The target was an exonuclease domain-containing protein from Bacilli, possibly represented by a single domain, and the binder was a nanobody.

Target sequence: MNFVAIDFETANPKRYSACSLALTVVKNNQIADQFYSLIKPDTDFSWRNIQVHGITEKQVQNAPSFPELWPHIQNFFTPNNLIVAHNASFDSSVLLKTLEHYD

Starting nanobody: DVQLVESGGGLVNPGGSLRLSCAASGRTISDYSMGWFRQAPGKEREFVVAISRNGITFDAVSLEGRFTISRDNAKNTVYLQINSLRPEDTAVYYCASASTKRFLIYSPESKFDYWGQGTLVTVSS

This is the structural model for those sequences.
């Protein structure tokens, strides 16, 4: 089975507030590649979200924004040789809303 | 065993430049993301810059492009070029290697499992 697993953390409940992204590329049921980066959102951090994932505003103050990150990762999301799959509607919504927000 | 050995630190005047080196052994650095971190006195260690295994680089935005990472795969060595040095750049600089062959662009220190002992850079005030 071939797929890309997406795992976002968000700064607050807004779906465009991603503050980290992890990708796991699975090919023939084996991990073929992994990606990770912190992201600086243009929104504030909710204390509740920080309690869940431990990522603080200070930790991301110098991280790339999503538009700065996107050119380095967009090839993970092409339909050619990979199936983009994720079990949670949350991460799909985060991706779509973040792309819409930054247009 | 993986070893990372930093060198090139020292005392420099404000506005000056310095090039740090990180010689690696026990690991082929072109297969891993490599990074530089720094720790100023009394502060937490912070991310400076990284280079992914495919050569993508990213530096902390607050550093205004003054820090450039590069590598020489033949020498298995990573470099940090520091330009326009300021007193606030005074810190111990650490070279680090990622825990896996993961693409790391901007990542916390917990994603790195091999560290050098550090080299001190002092910028006179």
């Amino acid at each position: 089975m071939n797929f890309v697993a997406i795992d976002f953390e968000t700064a607050n409940p807004k779906r465009y507030s991603a503050c980290s992204l992890a990708l796991t590329v699975v090919k023939n049921n084996q991990i073929a590649d992994q990606f990770y980066s912190l992201i600086k959102p243009d929104t504030d951090f909710s204390w509740r979200n920080i309690q869940v994932h431990g990522i603080t505003e200070k930790q991301v103050q110098n991280a790339p924004s999503f538009p700065e990150l996107w050119p380095h990762i967009q090839n993970f999301f092409t339909p050619n040789n990979l199936i983009v799959a994720h079990n949670a509607s949350f991460d799909s919504s985060v991706l779509l809303k973040t792309l819409e927000h930054y247009d | 065993d993986v070893q990372l050995v930093e060198s090139g630190g020292g005392l420099v005047n404000p506005g000056g430049s310095l090039r740090l080196s990180c010689a690696a052994s026990g690991r082929t650095i072109s297969d891993y993301s490599m990074g530089w971190f720094r720790q100023a006195p009394g502060k937490e260690r912070e991310f400076v810059v990284a280079i992914s295994r495919n050569g993508i680089t990213f530096d902390a935005v607050s550093l205004e492009g003054r820090f450039t990472i590069s590598r020489d795969n033949a020498k298995n060595t990573v470099y940090l070029q520091i330009n326009s040095l300021r007193p606030e750049d005074t810190a111990v600089y650490y070279c680090a290697s990622a825990s896996t062959k993961r693409f790391l662009i901007y990542s916390p220190e917990s994603k790195f499992d091999y560290w050098g002992q550090g080299t001190l850079v002092t910028v006179s005030s």

The site comprised the target's strand from Asp33 to Leu38, loop residues Gln61 to Pro64, and helical residues Gln59, Leu69, His72 and Phe76. Numbering is sequential along each chain, rather than by an antibody scheme. Structures were predicted and every effect on binding was judged computationally from them, with nothing measured. Each variant was compared with the parent sequence, the best design up to that point.

## Variant 1

The mutation p.Ile105Thr altered a CDR3 residue that lay against target Phe35, Leu69 and His72 and hydrogen-bonded with Tyr36, backbone to backbone. It was predicted to diminish binding and was discarded. No reliable binding mode emerged, possibly because a smaller, polar side chain suited this largely hydrophobic patch poorly.

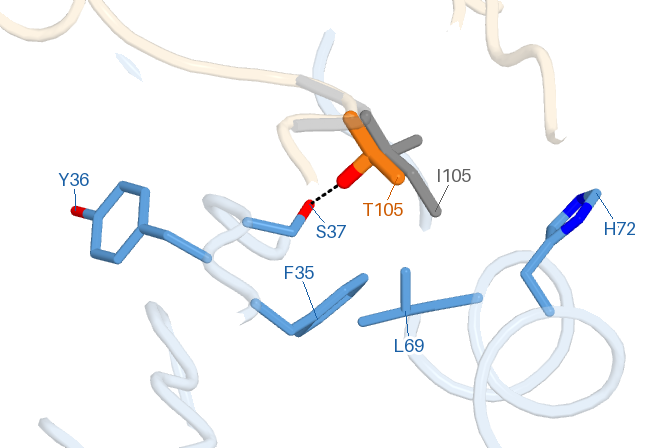
Close-up of p.Ile105Thr (old side chain gray, new orange) with target Phe35, Tyr36, Leu69 and His72 (blue). Here and below, any dashes link polar atoms that lie close in one sampled model; the text follows the consensus of the predictions, so the two can differ.

## Variant 2

In CDR3, p.Phe103Arg replaced a residue that touched target Phe35 and Phe76 and paired its backbone with Gln34 and Tyr36. The variant ranked higher and became the parent sequence. Arginine kept the pairing and formed a salt bridge with target Asp33, which may have outweighed losing the aromatic contacts and that of binder Ile105 with target His72.

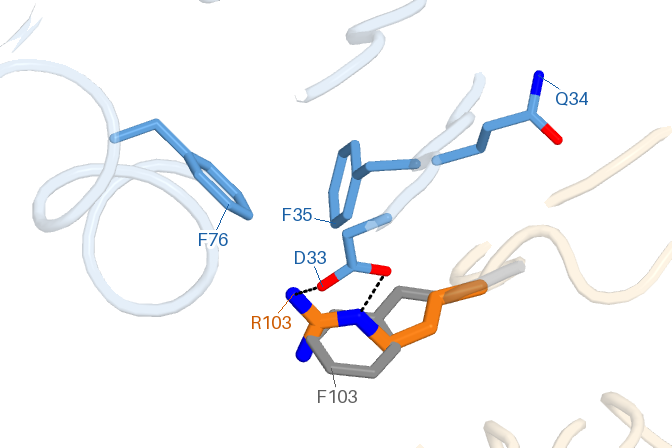
Position 103 in p.Phe103Arg, with target Asp33, Gln34, Phe35 and Phe76.

## Variant 3

Three CDR3 mutations were combined in p.Thr100Tyr + p.Arg103Glu + p.Ser107Trp. Thr100 had no persistent contact, Arg103 bridged to target Asp33, and Ser107 touched target Tyr36. The set was expected to hurt binding severely and was dropped. No dependable complex was modelled; repulsion between glutamate and Asp33 was plausible, but could not be separated from the added aromatic bulk.

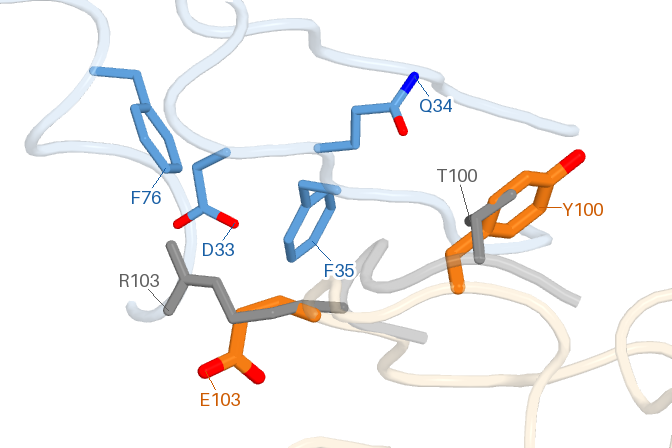
The mutations p.Thr100Tyr + p.Arg103Glu, with target Asp33, Gln34, Phe35 and Phe76.

## Variant 4

The mutation p.Arg102Ala shortened a CDR3 side chain lying along target Gln34, Phe35 and Tyr36. It was predicted to boost binding and was kept. Alanine touched only Gln34, while binder Phe58 gained target Ala63 and binder Arg103 gained target Phe35. A small residue perhaps let the loop settle better against the strand.

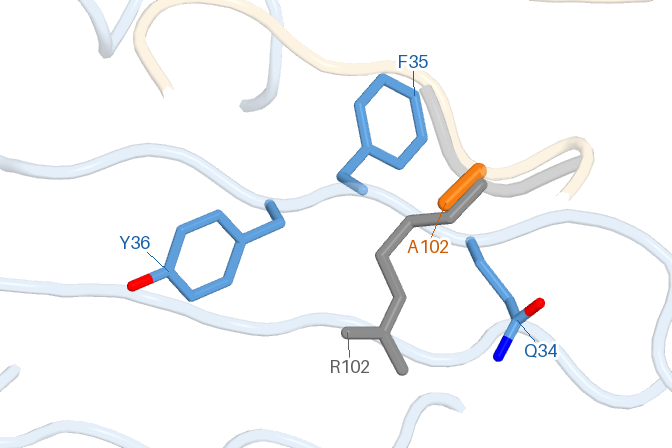
View of p.Arg102Ala with target Gln34, Phe35 and Tyr36.

## Variant 5

The combination p.Phe58Ile + p.Arg103Leu + p.Leu104Tyr spanned CDR2 and CDR3. On the target, Phe58 had contacted Ala63 and Pro64, Arg103 had contacted Asp33 and Phe35, and Leu104 had contacted Tyr36. The variant ranked higher, and all three mutations were carried forward.

Ile58 retained Pro64, and Tyr104 retained Tyr36. Leu103 gave up the salt bridge but kept the backbone pairing and lay against Phe35 and Phe76. Binder Ile105 regained target His72 and left Ser37, while framework contacts with target Asn62 passed from Ala60 and Ser62 to Phe47 and Val61. Better hydrophobic packing may have contributed, although no mutation could be credited alone.

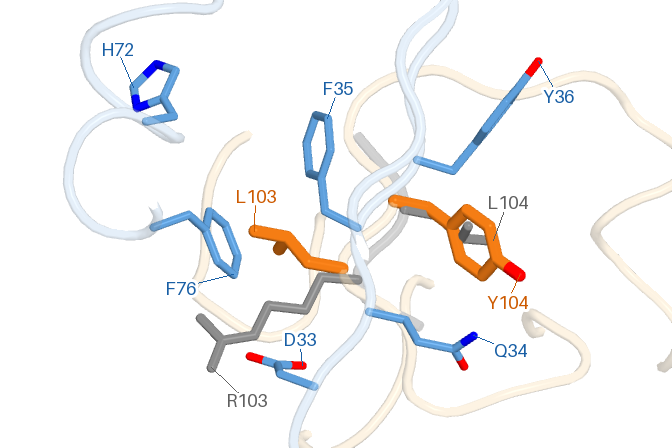
The mutations p.Arg103Leu + p.Leu104Tyr, with target Asp33, Phe35, Tyr36 and Phe76.

## Variant 6

In p.Tyr104Ser + p.Ile105Val + p.Tyr106Pro, the first two positions had touched target Tyr36 and the Phe35 patch, respectively. Tyr106 had made backbone hydrogen bonds to target Ser37 and Leu38 and rested on Leu38, Asn62, Ala63 and Pro64. The variant ranked far lower and was rejected. Its placement was uncertain, perhaps because all three side chains shrank and proline cannot donate a backbone hydrogen bond.

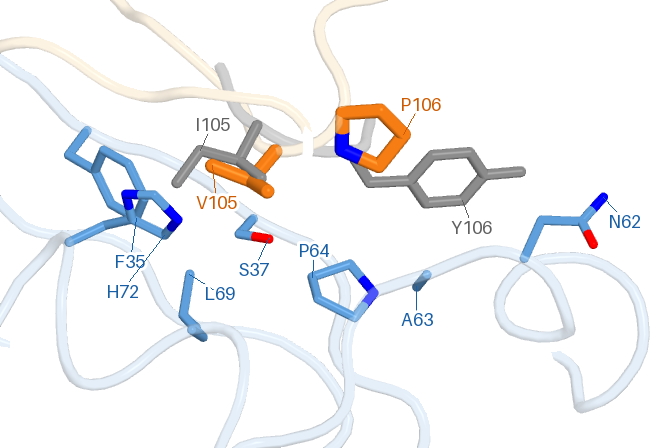
The mutations p.Ile105Val + p.Tyr106Pro, with target Phe35, Ser37, Pro64 and Leu69.

## Variant 7

The mutation p.Ala102Val enlarged a residue that touched only target Gln34. Predicted binding diminished sharply, so alanine stayed. Valine added target Phe35, and neighbouring residues gained contacts along the strand, but the framework lost target Asn62 and binder Ile105 lost target His72. As with arginine, extra bulk here may have disturbed the wider fit.

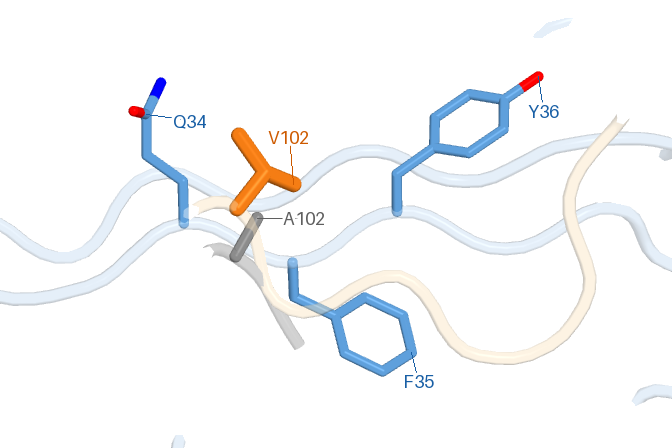
Position 102 in p.Ala102Val, with target Gln34, Phe35 and Tyr36.

## Variant 8

The set p.Leu103Arg + p.Tyr106His + p.Ser107Tyr altered residues that met the target at Phe35 and Phe76, from Ser37 and Leu38 to Pro64, and at Tyr36, respectively. It ranked much lower and was not retained. The nanobody could not be placed reliably. Since arginine had been tolerated at 103 in an earlier background, the other mutations were the likelier cause.

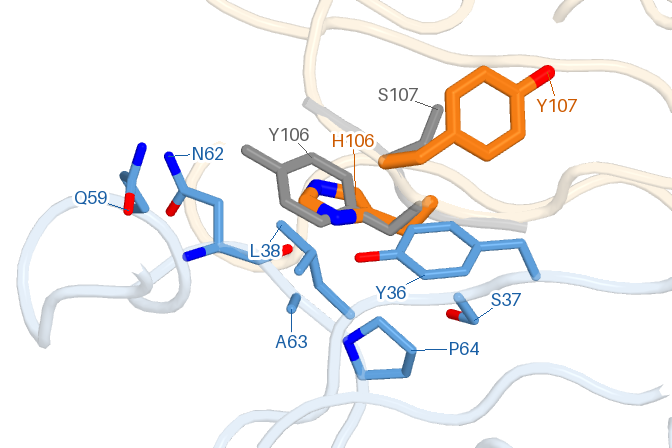
The mutations p.Tyr106His + p.Ser107Tyr, with target Tyr36, Leu38, Asn62 and Pro64.

## Variant 9

The mutation p.Ser110Asp placed a charge at a CDR3 position without lasting target contact. The ranking was essentially unchanged, and the parent sequence stood. Aspartate likewise stayed clear of the target, probably explaining the indifference.

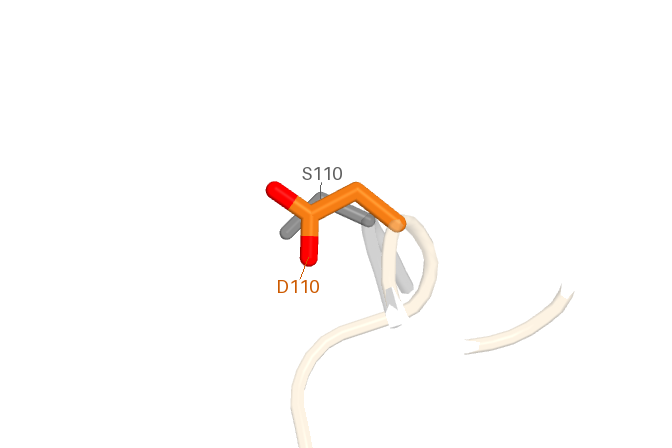
Close-up of p.Ser110Asp, with no target residue near enough to be drawn.

## Variant 10

The combination p.Ser33Ala + p.Ser99Asn + p.Thr100Ser altered one CDR1 and two CDR3 residues, none consistently touching the target. It was expected to help binding and became the parent sequence. The new residues made no persistent contacts either, although binder Pro108 regained target Tyr36. An indirect effect on loop shape was possible, but the contacts offered little explanation.

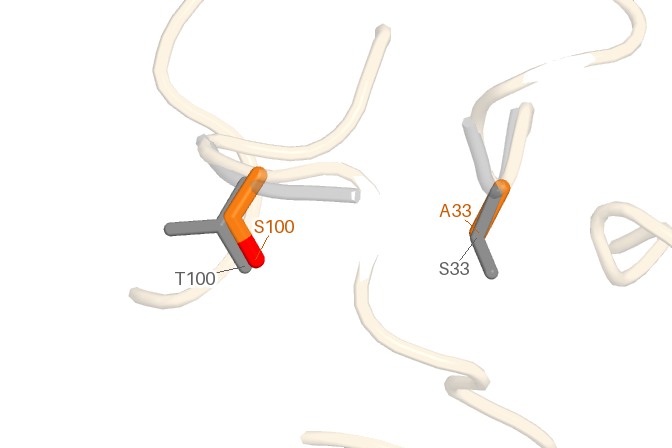
The mutations p.Ser33Ala + p.Thr100Ser, with no target residue within drawing range.

## Variant 11

In p.Tyr104Asp + p.Ile105Thr + p.Pro108Thr, the original residues had covered target Tyr36, the patch of Phe35, Leu69 and His72, and Tyr36 with Leu38, respectively. A large loss of binding was predicted, and the set was discarded. No credible binding mode was found. Polar groups probably matched these surfaces poorly, and p.Ile105Thr had already ranked lower alone.

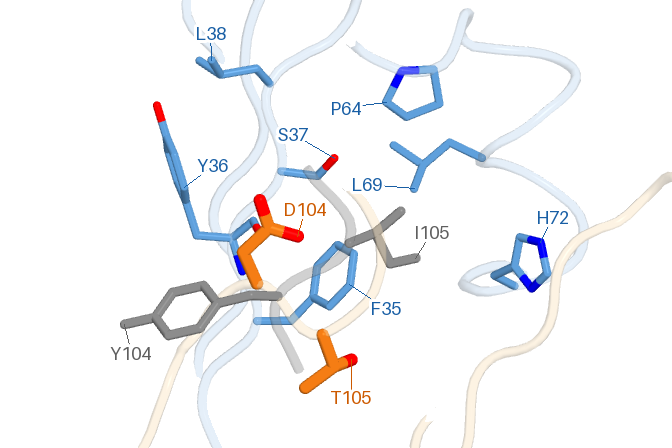
The mutations p.Tyr104Asp + p.Ile105Thr, with target Phe35, Tyr36, Leu69 and His72.

## Variant 12

The mutation p.Tyr106Leu replaced the ring spanning target Leu38, Asn62, Ala63 and Pro64. It ranked far below the parent sequence and was dropped. Leucine kept Asn62, Ala63 and the backbone bond with Leu38, but lost the Ser37 bond and the packing against Leu38 and Pro64. Binder Leu103 also left target Phe76. Hydrophobicity alone apparently could not substitute for tyrosine's shape.

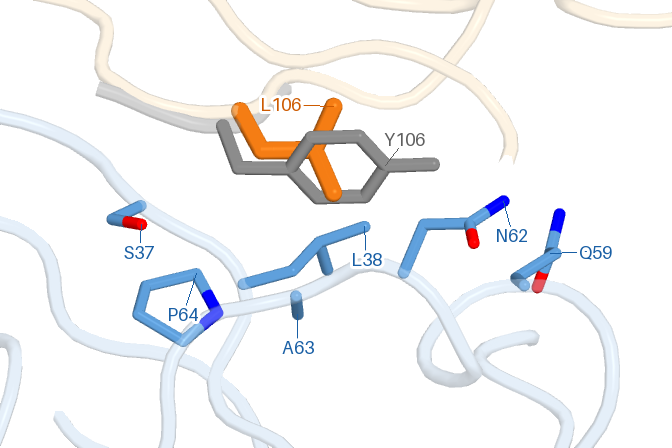
View of p.Tyr106Leu with target Ser37, Leu38, Asn62, Ala63 and Pro64.

## Variant 13

With p.Ser107Leu, a small residue beside target Tyr36 became larger and nonpolar. Predicted binding was about the same, and serine was retained. Leucine also touched Tyr36 while binder Pro108 ceased to, suggesting an even exchange.

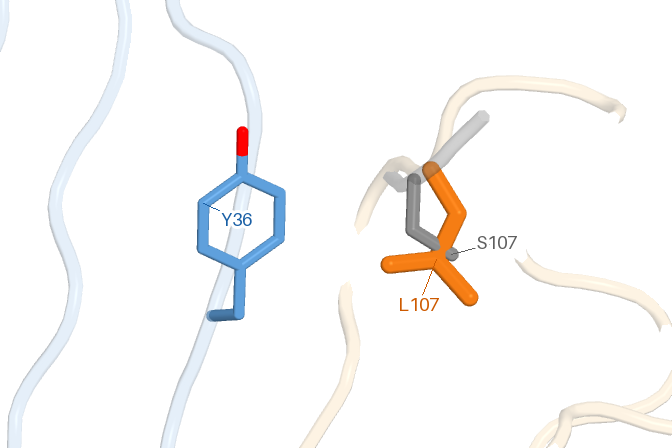
Close-up of p.Ser107Leu with target Tyr36.

## Variant 14

The mutation p.Tyr106Val put a short, branched side chain in place of the ring between target Leu38 and Pro64. It was expected to hurt binding greatly and was rejected. Valine preserved the backbone bonds and touched target Leu38, Ala63 and Pro64, but not Asn62. Binder Ile58 lost target Pro64, and binder Ile105 lost target Leu69, suggesting that tyrosine also helped seat other residues.

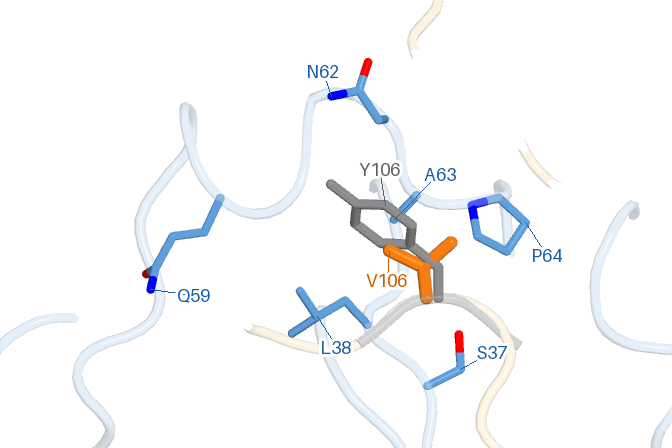
Position 106 in p.Tyr106Val, with target Ser37, Leu38, Asn62, Ala63 and Pro64.

## Variant 15

The set p.Leu103Ile + p.Tyr106His + p.Ser107Asp changed the residues contacting target Phe35 and Phe76, the Leu38 to Pro64 surface, and Tyr36, respectively. It ranked far lower, leaving the parent sequence in place.

The nanobody shifted on the target: Ile103 lost Phe76, His106 touched the strand and Pro64 but not Asn62 or Ala63, and Asp107 disengaged. CDR2 gained hydrogen bonds to target Ala32 and Asp33, but lost its Asp33 salt bridge and His72 contact, and binder Phe47 left target Asn62. The new bonds apparently did not compensate.

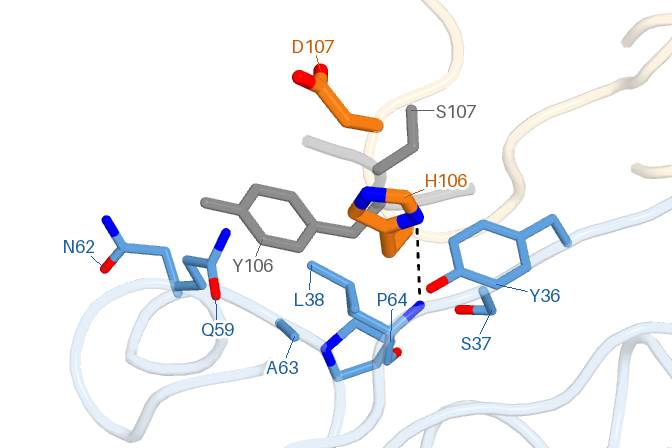
The mutations p.Tyr106His + p.Ser107Asp, with target Tyr36, Ser37, Leu38 and Pro64.

## Variant 16

The mutation p.Leu103His introduced a polar ring where leucine met target Phe35 and Phe76. It was predicted to diminish binding substantially and was not kept. Histidine retained Phe35 and the backbone pairing and hydrogen-bonded to target Asp33, but missed Phe76. Binder Ile105 and Pro108 lost target His72 and Tyr36, respectively. Histidine may have offered neither leucine's nonpolar fit nor arginine's full charge.

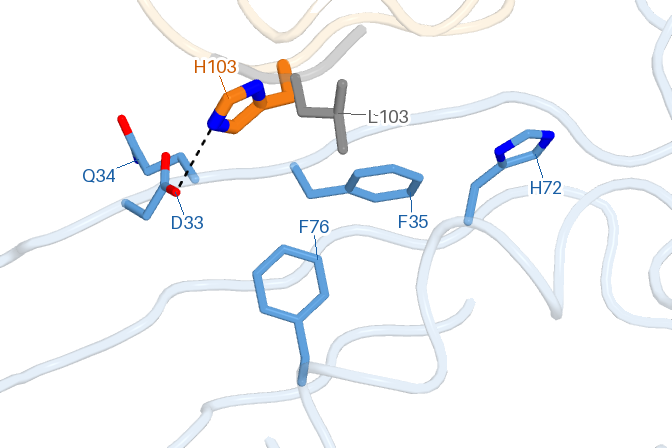
View of p.Leu103His with target Asp33, Phe35, His72 and Phe76.

## Variant 17

The mutation p.Leu103Ile moved the branch point of the side chain lying against target Phe35 and Phe76. The variant ranked lower, and leucine stayed. Isoleucine kept Phe35 and the backbone pairing but not Phe76, and binder Pro108 lost target Tyr36. Branching nearer the backbone probably limited its reach.

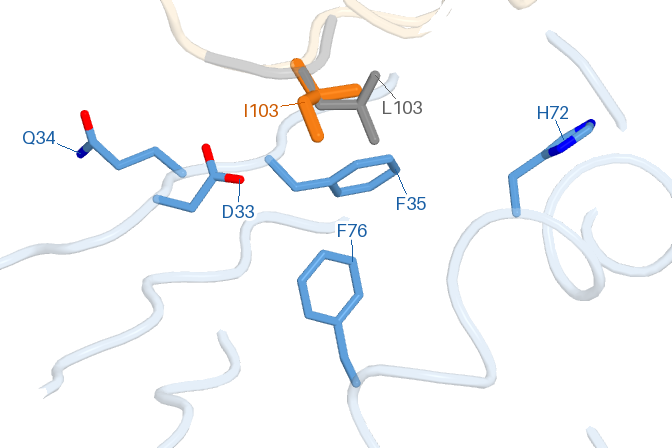
Position 103 in p.Leu103Ile, with target Gln34, Phe35 and Phe76.

## Final design and target preferences

Variant 10 was the best overall, ranking far above the starting nanobody with a confidently predicted interface. It carried p.Ser33Ala + p.Phe58Ile + p.Ser99Asn + p.Thr100Ser + p.Arg102Ala + p.Phe103Leu + p.Leu104Tyr.

Final nanobody: DVQLVESGGGLVNPGGSLRLSCAASGRTISDYAMGWFRQAPGKEREFVVAISRNGITIDAVSLEGRFTISRDNAKNTVYLQINSLRPEDTAVYYCASANSKALYIYSPESKFDYWGQGTLVTVSS

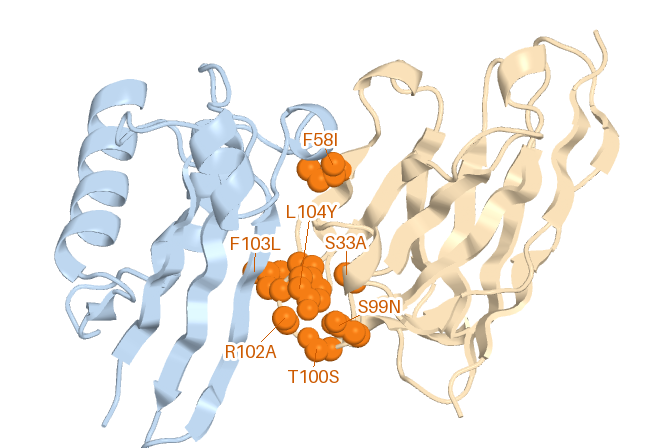
The whole final complex, with the target pale blue, the binder pale orange and side chains differing from the start as orange spheres.

The predictions favored a CDR3 whose backbone paired with target Gln34, Tyr36 and Leu38 through binder positions 103, 105 and 106. Side chains mattered as well: tyrosine at 106 to span target Leu38 and the Asn62 to Pro64 loop, isoleucine at 105 for target Phe35, Leu69 and His72, and a small alanine at 102. At 103, the best design used leucine to reach target Phe76, although arginine bridging to target Asp33 had earlier outranked phenylalanine.

Around this core, binder Tyr104, Ser107, Pro108 and Lys111 covered target Tyr36. CDR2 met target Asp33, His72 and Pro64 through Arg53, Ile56 and Ile58, and the framework met target Asn62. Leucine at 107 and aspartate at 110 were tolerated without gain.

The predictions argued against aliphatic replacements at 106, threonine at 105, larger residues at 102, and histidine or isoleucine at 103. Every variant that altered 105 or 106 ranked lower, even when the backbone pairing survived.